The target was the regulatory protein TetR from Bacteroidota, or possibly one domain of it.

Target sequence: MTKSQKAILESAKALFWKYGLKKVTVEEICEQADVSKMTFYRRFVNKEHAAEEILEAILEDNLRRYSAIMDEKKPFPEKINEVLKLKHQESKNISKEFINEILTEDGSALSELVEKHTLKSYKVMIADFEKAKKEGWVRKDLKPEFIMDMLGVIRTKMQDEHFLKMFKSIDEAIMELSNFFFYGIFVKR

Starting nanobody, numbered sequentially along the chain: QVQLVESGGGLVQPGGSLRLSCAASGFTVGDYGTGWFRQDPGKEREFVAALRMFSDITAYADSVKGRFTISRDNAKNTLYLQMNNPKPEDTAVYYCARLPIFSTDLKTAKPRYWGQGTQVTVSS

Co-folded model of the target and the binder:
């Protein structure tokens, strides 16, 4: 990609993360990236197209990093600690406006992209949990249906304004929910 | 593109049976929650039955429990509603829908993806 294309993507990501997609204009993206609107429109149809490209790359990279951790030869609880650190890094600087936009199923291409990657990621995660059950790390009575249901509850809480008010930032809320879930599934000793 | 196409509607006698089909395209029917809703003119669509994503867990409206059965055939990418012992109050336009991802309460889910609907009329 050209320097101009990289500058546009970096600008758009920073603005979308901070303010959400709806509040950001192509003019603002271009001003911050120090490029013309003509340069933007050569590469992207609109800001939504840019958002889709940015999110697809990030979601694929997040899943790749998660899978690399799970492929390591170490105890599952240590892998989970690494996953939680990765999740914290991924959740930094994201606004509740943007979280709400990407979690809302509205029929848009962006919504559909996020849904597809979410399903893919959860299928991978459930397979890893099943392997961990066979290795003795995860409770044998843990049902995959319950895991799916709890992931849905966590997702719903990230759109709950009263819940989010308990926390100074989105990443703090994400980490509280993630810690509660992941450390609640280990075999007790 | 997500598409849902209902078929199998028509006139049925009370105490008879009818099977509605919903052919899905643009997504895998087992990967999402899916369901049947029905509508009288001028009213909101009401929940009839649903299947949860990633499982065979079902939910039914109280008015159809024990009479209607929801199922899916993943090989045909198709959702079904078997309507046994229909009553005149079951007369409505029936819609199939894809539910929002991770709908934790199937009965209160608000789908954005709908079929065109199929009329079911229970005579007398």
């Amino acid at each position: 990609m050209t320097k101009s294309q990289k500058a546009i993507l970096e600008s758009a990501k920073a603005l979308f993360w901070k303010y959400g997609l709806k509040k950001v204009t192509v003019e603002e993206i271009c001003e911050q990236a120090d490029v013309s609107k003509m340069t933007f429109y050569r590469r992207f149809v609109n800001k939504e197209h840019a958002a889709e490209e940015i999110l697809e790359a990030i979601l694929e990279d997040n899943l790749r990093r998660y899978s690399a951790i799970m492929d390591e030869k170490k105890p599952f609880p240590e892998k989970i600690n690494e996953v939680l650190k990765l999740k914290h890094q991924e959740s930094k600087n994201i606004s509740k406006e943007f979280i709400n936009e990407i979690l809302t199923e509205d029929g848009s291409a962006l919504s559909e992209l996020v849904e597809k990657h979410t399903l893919k990621s959860y299928k991978v995660m459930i397979a890893d949990f099943e392997k961990a059950k066979k290795e003795g790390w995860v409770r044998k009575d843990l049902k995959p249906e319950f895991i799916m249901d709890m992931l849905g509850v966590i997702r719903t809480k990230m759109q709950d304004e009263h819940f989010l008010k308990m926390f100074k930032s989105i990443d703090e809320a994400i980490m509280e929910l993630s810690n509660f879930f992941f450390y609640g599934i280990f075999v007790k000793r | 593109q997500v598409q849902l196409v209902e078929s199998g509607g028509g006139l049925v006698q009370p105490g008879g049976s009818l099977r509605l089909s919903c052919a899905a395209s643009g997504f895998t029917v087992g990967d999402y929650g899916t369901g049947w809703f029905r509508q009288d003119p001028g009213k909101e669509r009401e929940f009839v039955a649903a299947l949860r994503m990633f499982s065979d867990i079902t939910a039914y409206a109280d008015s159809v429990k024990g009479r209607f059965t929801i199922s899916r055939d993943n090989a045909k990418n198709t959702l079904y509603l078997q309507m046994n012992n229909p009553k005149p109050e079951d007369t409505a336009v029936y819609y199939c829908a894809r539910l929002p991802i991770f709908s934790t309460d199937l009965k209160t889910a608000k789908p954005r993806y709908w079929g065109q609907g199929t009329q079911v009329t229970v005579s007398s």

Every structure and every effect on binding described here was predicted by computation rather than measured.

The first step, Phe102Ile in the binder's CDR3, came out level with the starting template in the prediction. Phenylalanine had lain against the target's Thr118, Tyr122, Met148, Gly152 and Arg155, whereas isoleucine only grazed Gly152. The binder's Met53 settled against Met148, perhaps offsetting the loss.

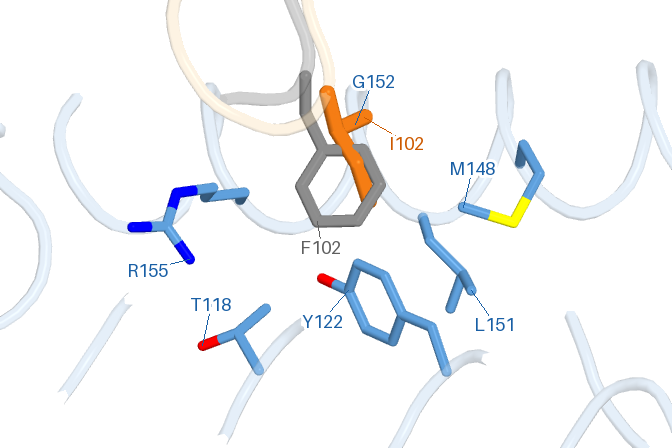
Phe102Ile near the target's Thr118, Tyr122, Met148 and Gly152, with the old side chain gray, the new one orange and target residues blue. These views use one predicted model apiece and draw its polar contacts as dashes; a bond that most other predictions lack is treated as absent in the text.

Thr104Arg, also in CDR3, made no appreciable difference to the prediction. Threonine had brushed the target's Asp149, Gly152 and Val153, and arginine stayed just as peripheral, forming no salt bridge with Asp149. The binder's Tyr32 gained contact with the target's Glu115, while Phe102 drew away from Met148 and Gly152.

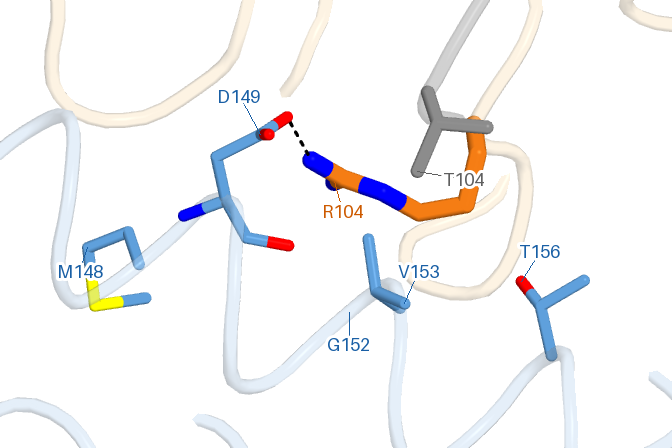
Thr104Arg beside the target's Asp149, Val153 and Thr156.

The prediction was likewise unmoved by Pro111Ala. Neither residue at this CDR3 position touched the target consistently, and the loop apparently did not need proline's rigidity there.

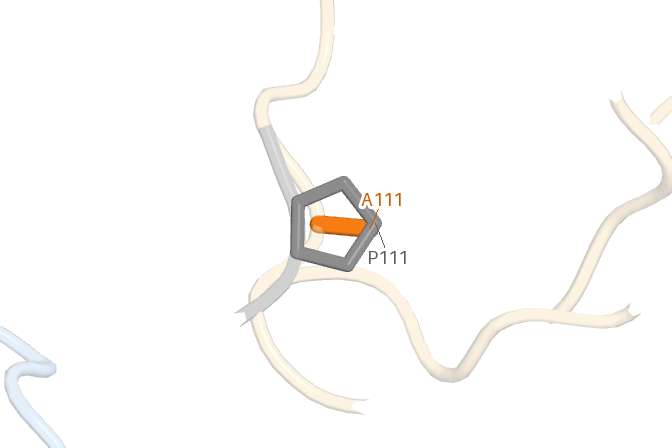
Pro111Ala, with no target residue close enough to be drawn.

Asp31Glu in CDR1 finished even with the template. The longer acid kept the salt bridge to the target's Lys123 and also rested against that lysine, while the binder's Arg98 lost its bridge to the target's Glu112. Either acid seemed able to serve at position 31.

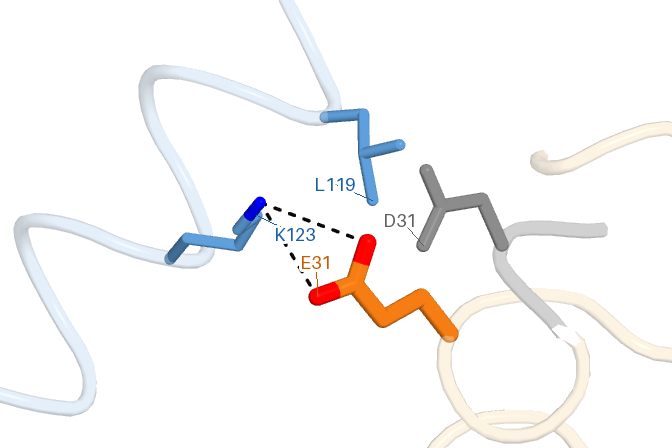
Asp31Glu with the target's Leu119 and Lys123.

Next door, Tyr32His produced another predicted tie. Histidine leaned on the target's Leu119 as tyrosine had, suggesting that a smaller ring could cover this hydrophobic side chain adequately.

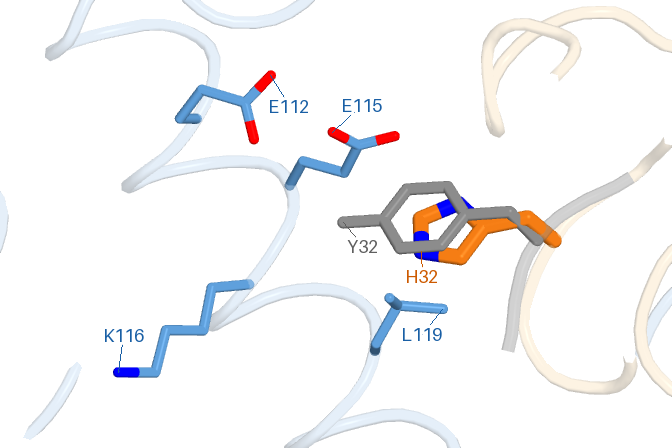
Tyr32His near the target's Glu115 and Leu119.

Met53Trp/Ser55Leu/Leu99Ala/Ile101Leu came out neither ahead nor behind. In CDR2, Trp53 and Leu55 made firmer contact with the target's Met148 and Glu145, respectively. In CDR3, position 99 remained clear of the target, and Leu101 added Thr118 to its neighbors Glu115 and Leu119 but lost a backbone hydrogen bond to Glu105. The binder's Arg98 also parted from the target's Glu112, and Phe102 from Met148. Gains and losses may have canceled, and the starting design remained the template.

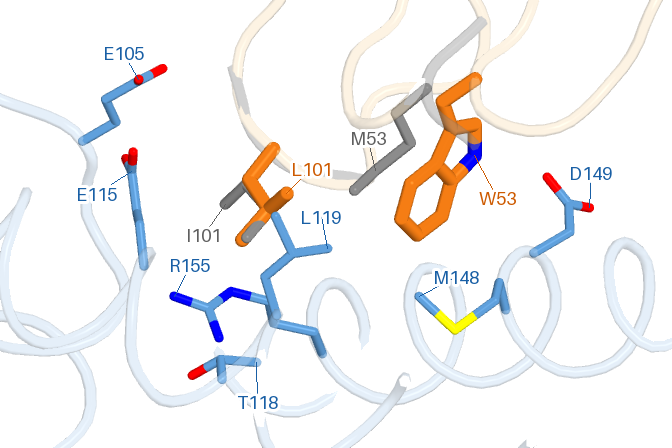
Ile101Leu and Met53Trp among the target's Glu115, Thr118, Leu119 and Met148.

With Asp31Tyr, the design came out behind in the prediction. Aspartate had paired with the target's Lys123, and the tyrosine variant could not be placed on the target with confidence. Since glutamate had been tolerated, loss of the negative charge was a plausible cause, although the ring's bulk may also have mattered.

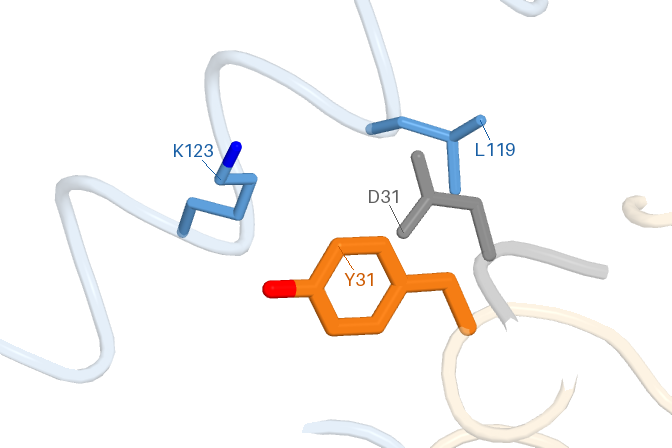
Asp31Tyr by the target's Leu119 and Lys123.

Phe54Leu in CDR2 came out far ahead in the prediction and became the template. Phenylalanine had rested on the target's Met148 alone, but leucine reached Leu119 and Tyr122 as well. The binder's Arg52 and Met53 also closed onto Met148, and Phe102 met the target's Leu151. The smaller, branched side chain probably fitted this hydrophobic patch better than a flat ring, letting its neighbors settle in.

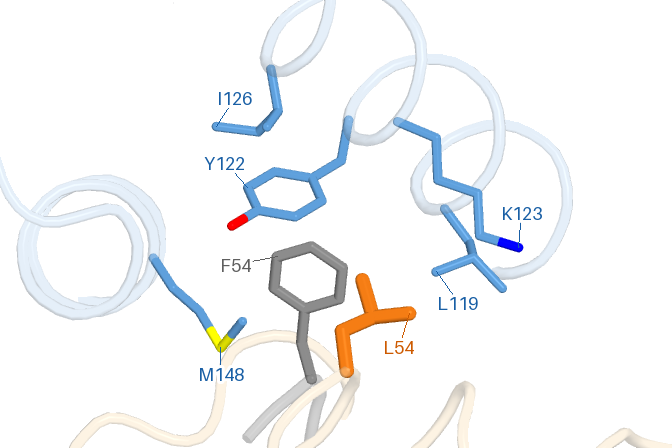
Phe54Leu with the target's Leu119, Tyr122 and Met148.

Tyr32Ser fell behind this new template. Tyrosine had covered the target's Leu119, while serine made no lasting contact. Taken with the histidine result, this suggested that position 32 needed enough bulk to reach the leucine.

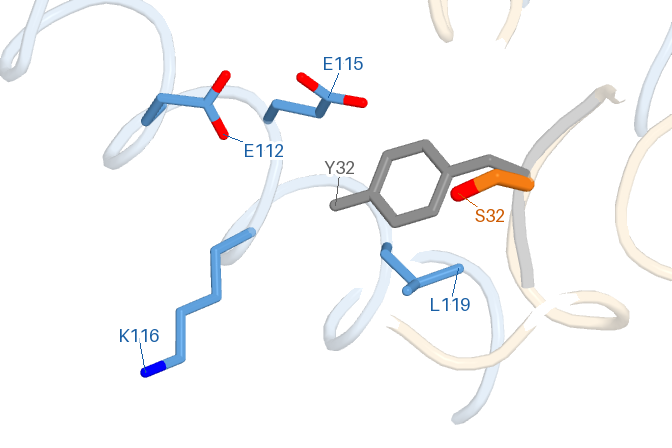
Tyr32Ser near the target's Glu115 and Leu119.

The prediction also put Arg52Asn/Pro100Asn/Arg112Ser/Tyr113Thr behind. Asn52 in CDR2 lost arginine's salt bridge to the target's Asp149 and its contact with Met148. In CDR3, Asn100 gained a hydrogen bond to the target's Glu105, but Ser112 gave up one to that residue's backbone, and Thr113 lost tyrosine's bond to the target's Glu112. The whole binder shifted, taking its Phe102 away from Tyr122 and Leu151. Removing positive charge opposite an acidic surface may have hurt, but no single swap could be blamed.

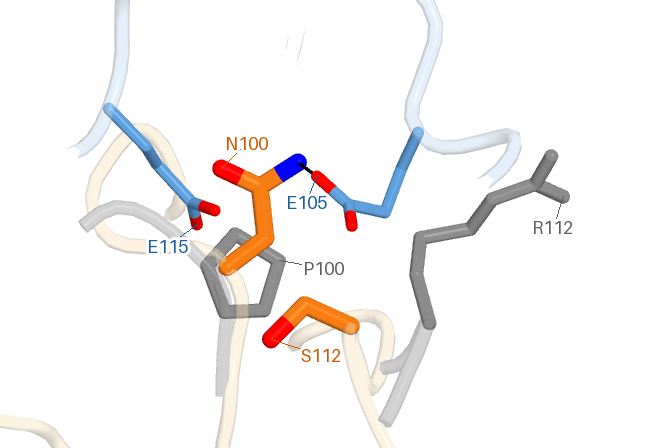
Arg112Ser and Pro100Asn near the target's Glu105 and Glu115, with the old binder laid onto the new pose.

Pro100Glu came out ahead in the prediction and was carried forward. Proline had rested on the target's Glu105, whereas glutamate formed a salt bridge with Arg155, despite lying near the like-charged Glu115. CDR3 rearranged its other contacts too. The backbone of Ile101 switched its hydrogen bond from the target's Glu105 to Glu115, and its side chain left Leu119. The binder's Lys110 engaged the target's Asp106 and Thr104 backbone, while Arg112 let go of the Glu105 backbone. The new charge pairs probably outweighed the repulsion.

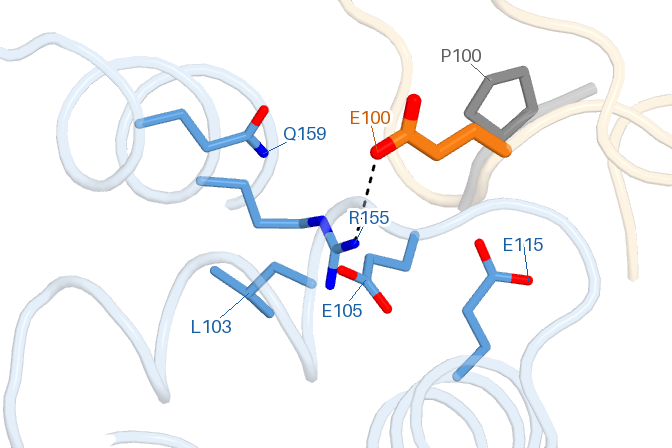
Pro100Glu with the target's Glu105, Glu115 and Arg155.

Leu54Ile/Ile57Val/Ile101Asn/Arg112Lys trailed the template in the prediction. Ile54 kept the target's Tyr122 but lost Leu119, and position 57 stayed out of contact. Asn101 held on to the target's Glu115 but no longer reached Thr118 or Arg155. Lys112 preserved a salt bridge to Glu115 without arginine's hydrogen bond to the target's Ser111. The binder's Glu100 also lost its bridge to Arg155, so several small losses may have added up.

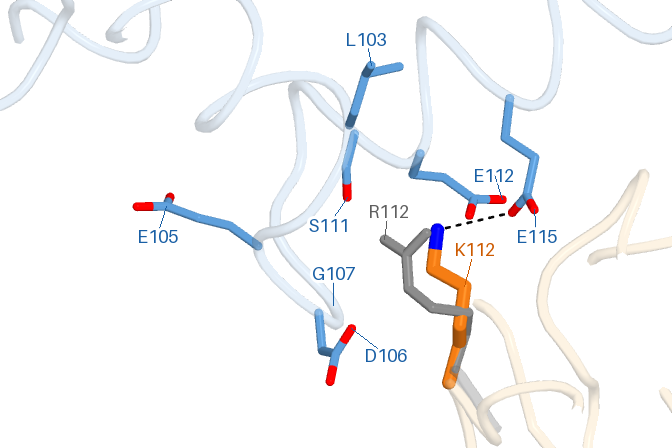
Arg112Lys near the target's Asp106, Ser111 and Glu115.

Leu54Ser, made alone, came out behind as well. Leucine had touched the target's Leu119 and Tyr122, but serine held neither, and the bridge from the binder's Glu100 to Arg155 disappeared. A short polar side chain presumably left the hydrophobic patch unfilled.

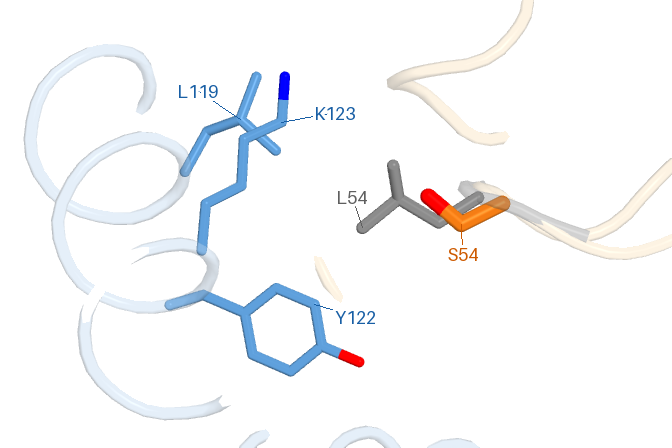
Leu54Ser opposite the target's Leu119 and Tyr122.

Ile101Thr also lost ground in the prediction. Threonine still touched the target's Glu115, but the backbone hydrogen bond to it was gone, as were the contacts with Thr118 and Arg155. The binder's Glu100 no longer paired with Arg155, and Lys110 released the target's Thr104 backbone. A larger nonpolar residue at position 101 apparently helped hold the loop in register.

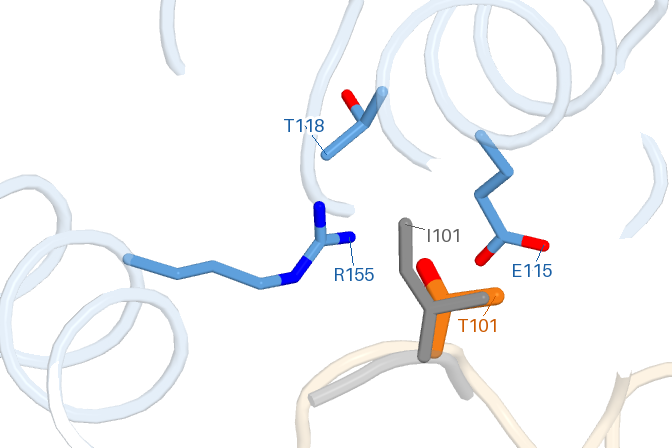
Ile101Thr with the target's Glu115, Thr118 and Arg155.

Arg52Lys/Ser55Thr/Ile57Lys/Thr104Ile moved ahead in the prediction and became the template. Lys52 preserved the salt bridge to the target's Asp149 and the contact with Met148, which Thr55 now grazed. Lys57 formed a salt bridge with the target's Glu145, where isoleucine had by then no stable partner. The binder's Ile104 lay against Gly152 and Val153 as threonine had, but offered a more hydrophobic surface. The added charge pair was a likely contributor, although none of these swaps was tested alone.

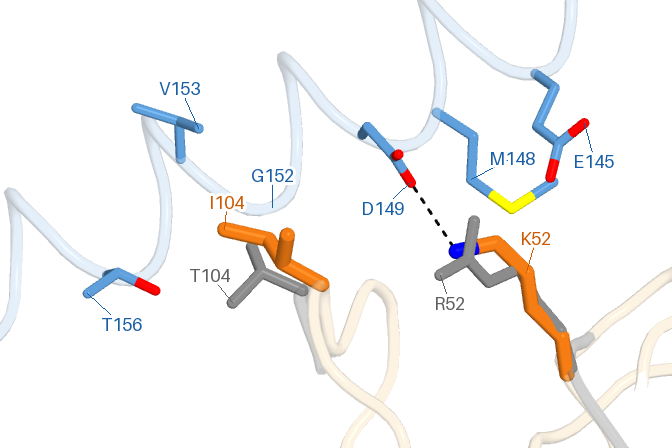
Thr104Ile and Arg52Lys near the target's Met148, Asp149, Gly152 and Val153.

Leu54Arg/Lys57Arg/Phe102His/Arg112Lys came out far behind, and the prediction gave no reliable arrangement of the complex. In the template, the binder's Leu54 and Phe102 had covered a largely nonpolar surface including the target's Tyr122 and Met148. Lys57 had paired with Glu145, and Arg112 had bonded to the target's Asp106, Ser111, Glu115 and nearby backbone. Placing charged or polar groups at 54 and 102 seemed the likeliest problem, but the individual effects could not be separated.

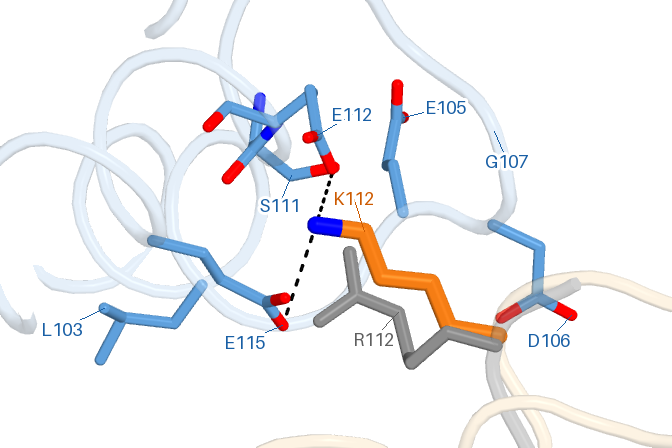
Arg112Lys beside the target's Glu105, Asp106, Ser111 and Glu115.

Phe102Leu came out ahead in the prediction and was kept. Leucine retained the target's Thr118 and Leu151 while giving up Tyr122 and Met148, and the binder's Glu100 no longer sat close to the target's Glu115. Easing that repulsion may have helped, since the thinner packing did not explain the gain. Isoleucine had merely tied here, but on an earlier template, so the two were not directly comparable.

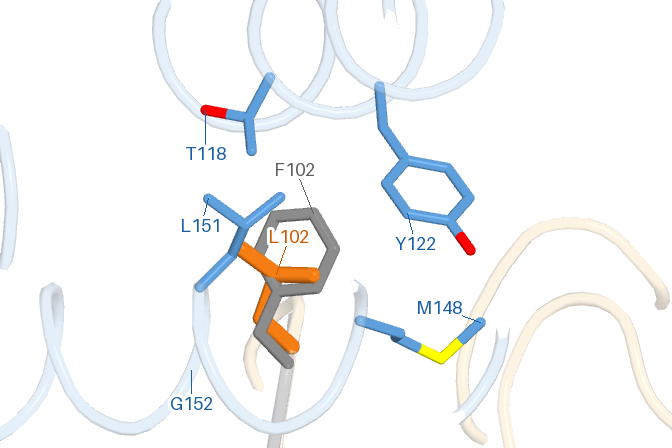
Phe102Leu among the target's Thr118, Tyr122, Met148 and Leu151.

This design was the best overall. It carried Arg52Lys/Phe54Leu/Ser55Thr/Ile57Lys/Pro100Glu/Phe102Leu/Thr104Ile and came out far ahead of the start in the prediction, with a confidently modelled interface.

Final sequence: QVQLVESGGGLVQPGGSLRLSCAASGFTVGDYGTGWFRQDPGKEREFVAALKMLTDKTAYADSVKGRFTISRDNAKNTLYLQMNNPKPEDTAVYYCARLEILSIDLKTAKPRYWGQGTQVTVSS

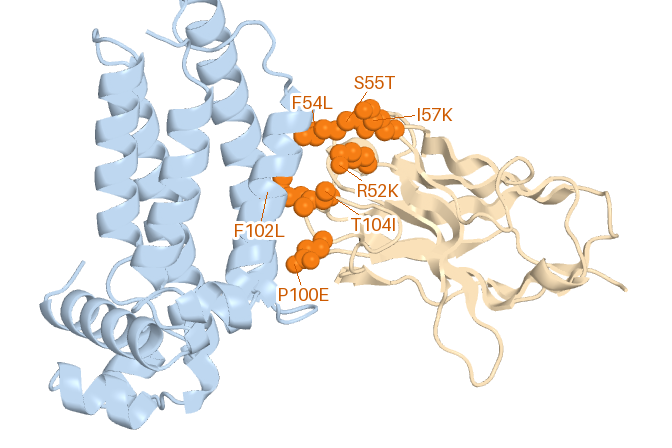
The final complex, with the target pale blue, the binder pale orange and side chains that differ from the start as orange spheres.

Against this target, the predictions favored a hydrophobic center of moderately sized side chains. The clearest preference was for leucine at binder position 54, facing the target's Leu119, Tyr122 and Met148. Leucine also suited position 102, against Thr118 and Leu151, with isoleucine at 101 beside it and a ring at 32 over Leu119. The binder's Met53 and Ile104 extended this surface, although their separate contributions were not established.

Around that center, the predictions favored complementary charges: an acid at binder position 31 for the target's Lys123, glutamate at 100 for Arg155, and positive residues at 52 and 57 for Asp149 and Glu145. The binder's Arg98, Lys110, Arg112 and Tyr113 met the acidic surface formed by the target's Asp106, Glu112 and Glu115. The predictions disfavored small polar residues at binder positions 32, 54 and 101, and tyrosine in place of the acid at 31. Every design that replaced the binder's Arg112 also fell behind, though always in company with other swaps.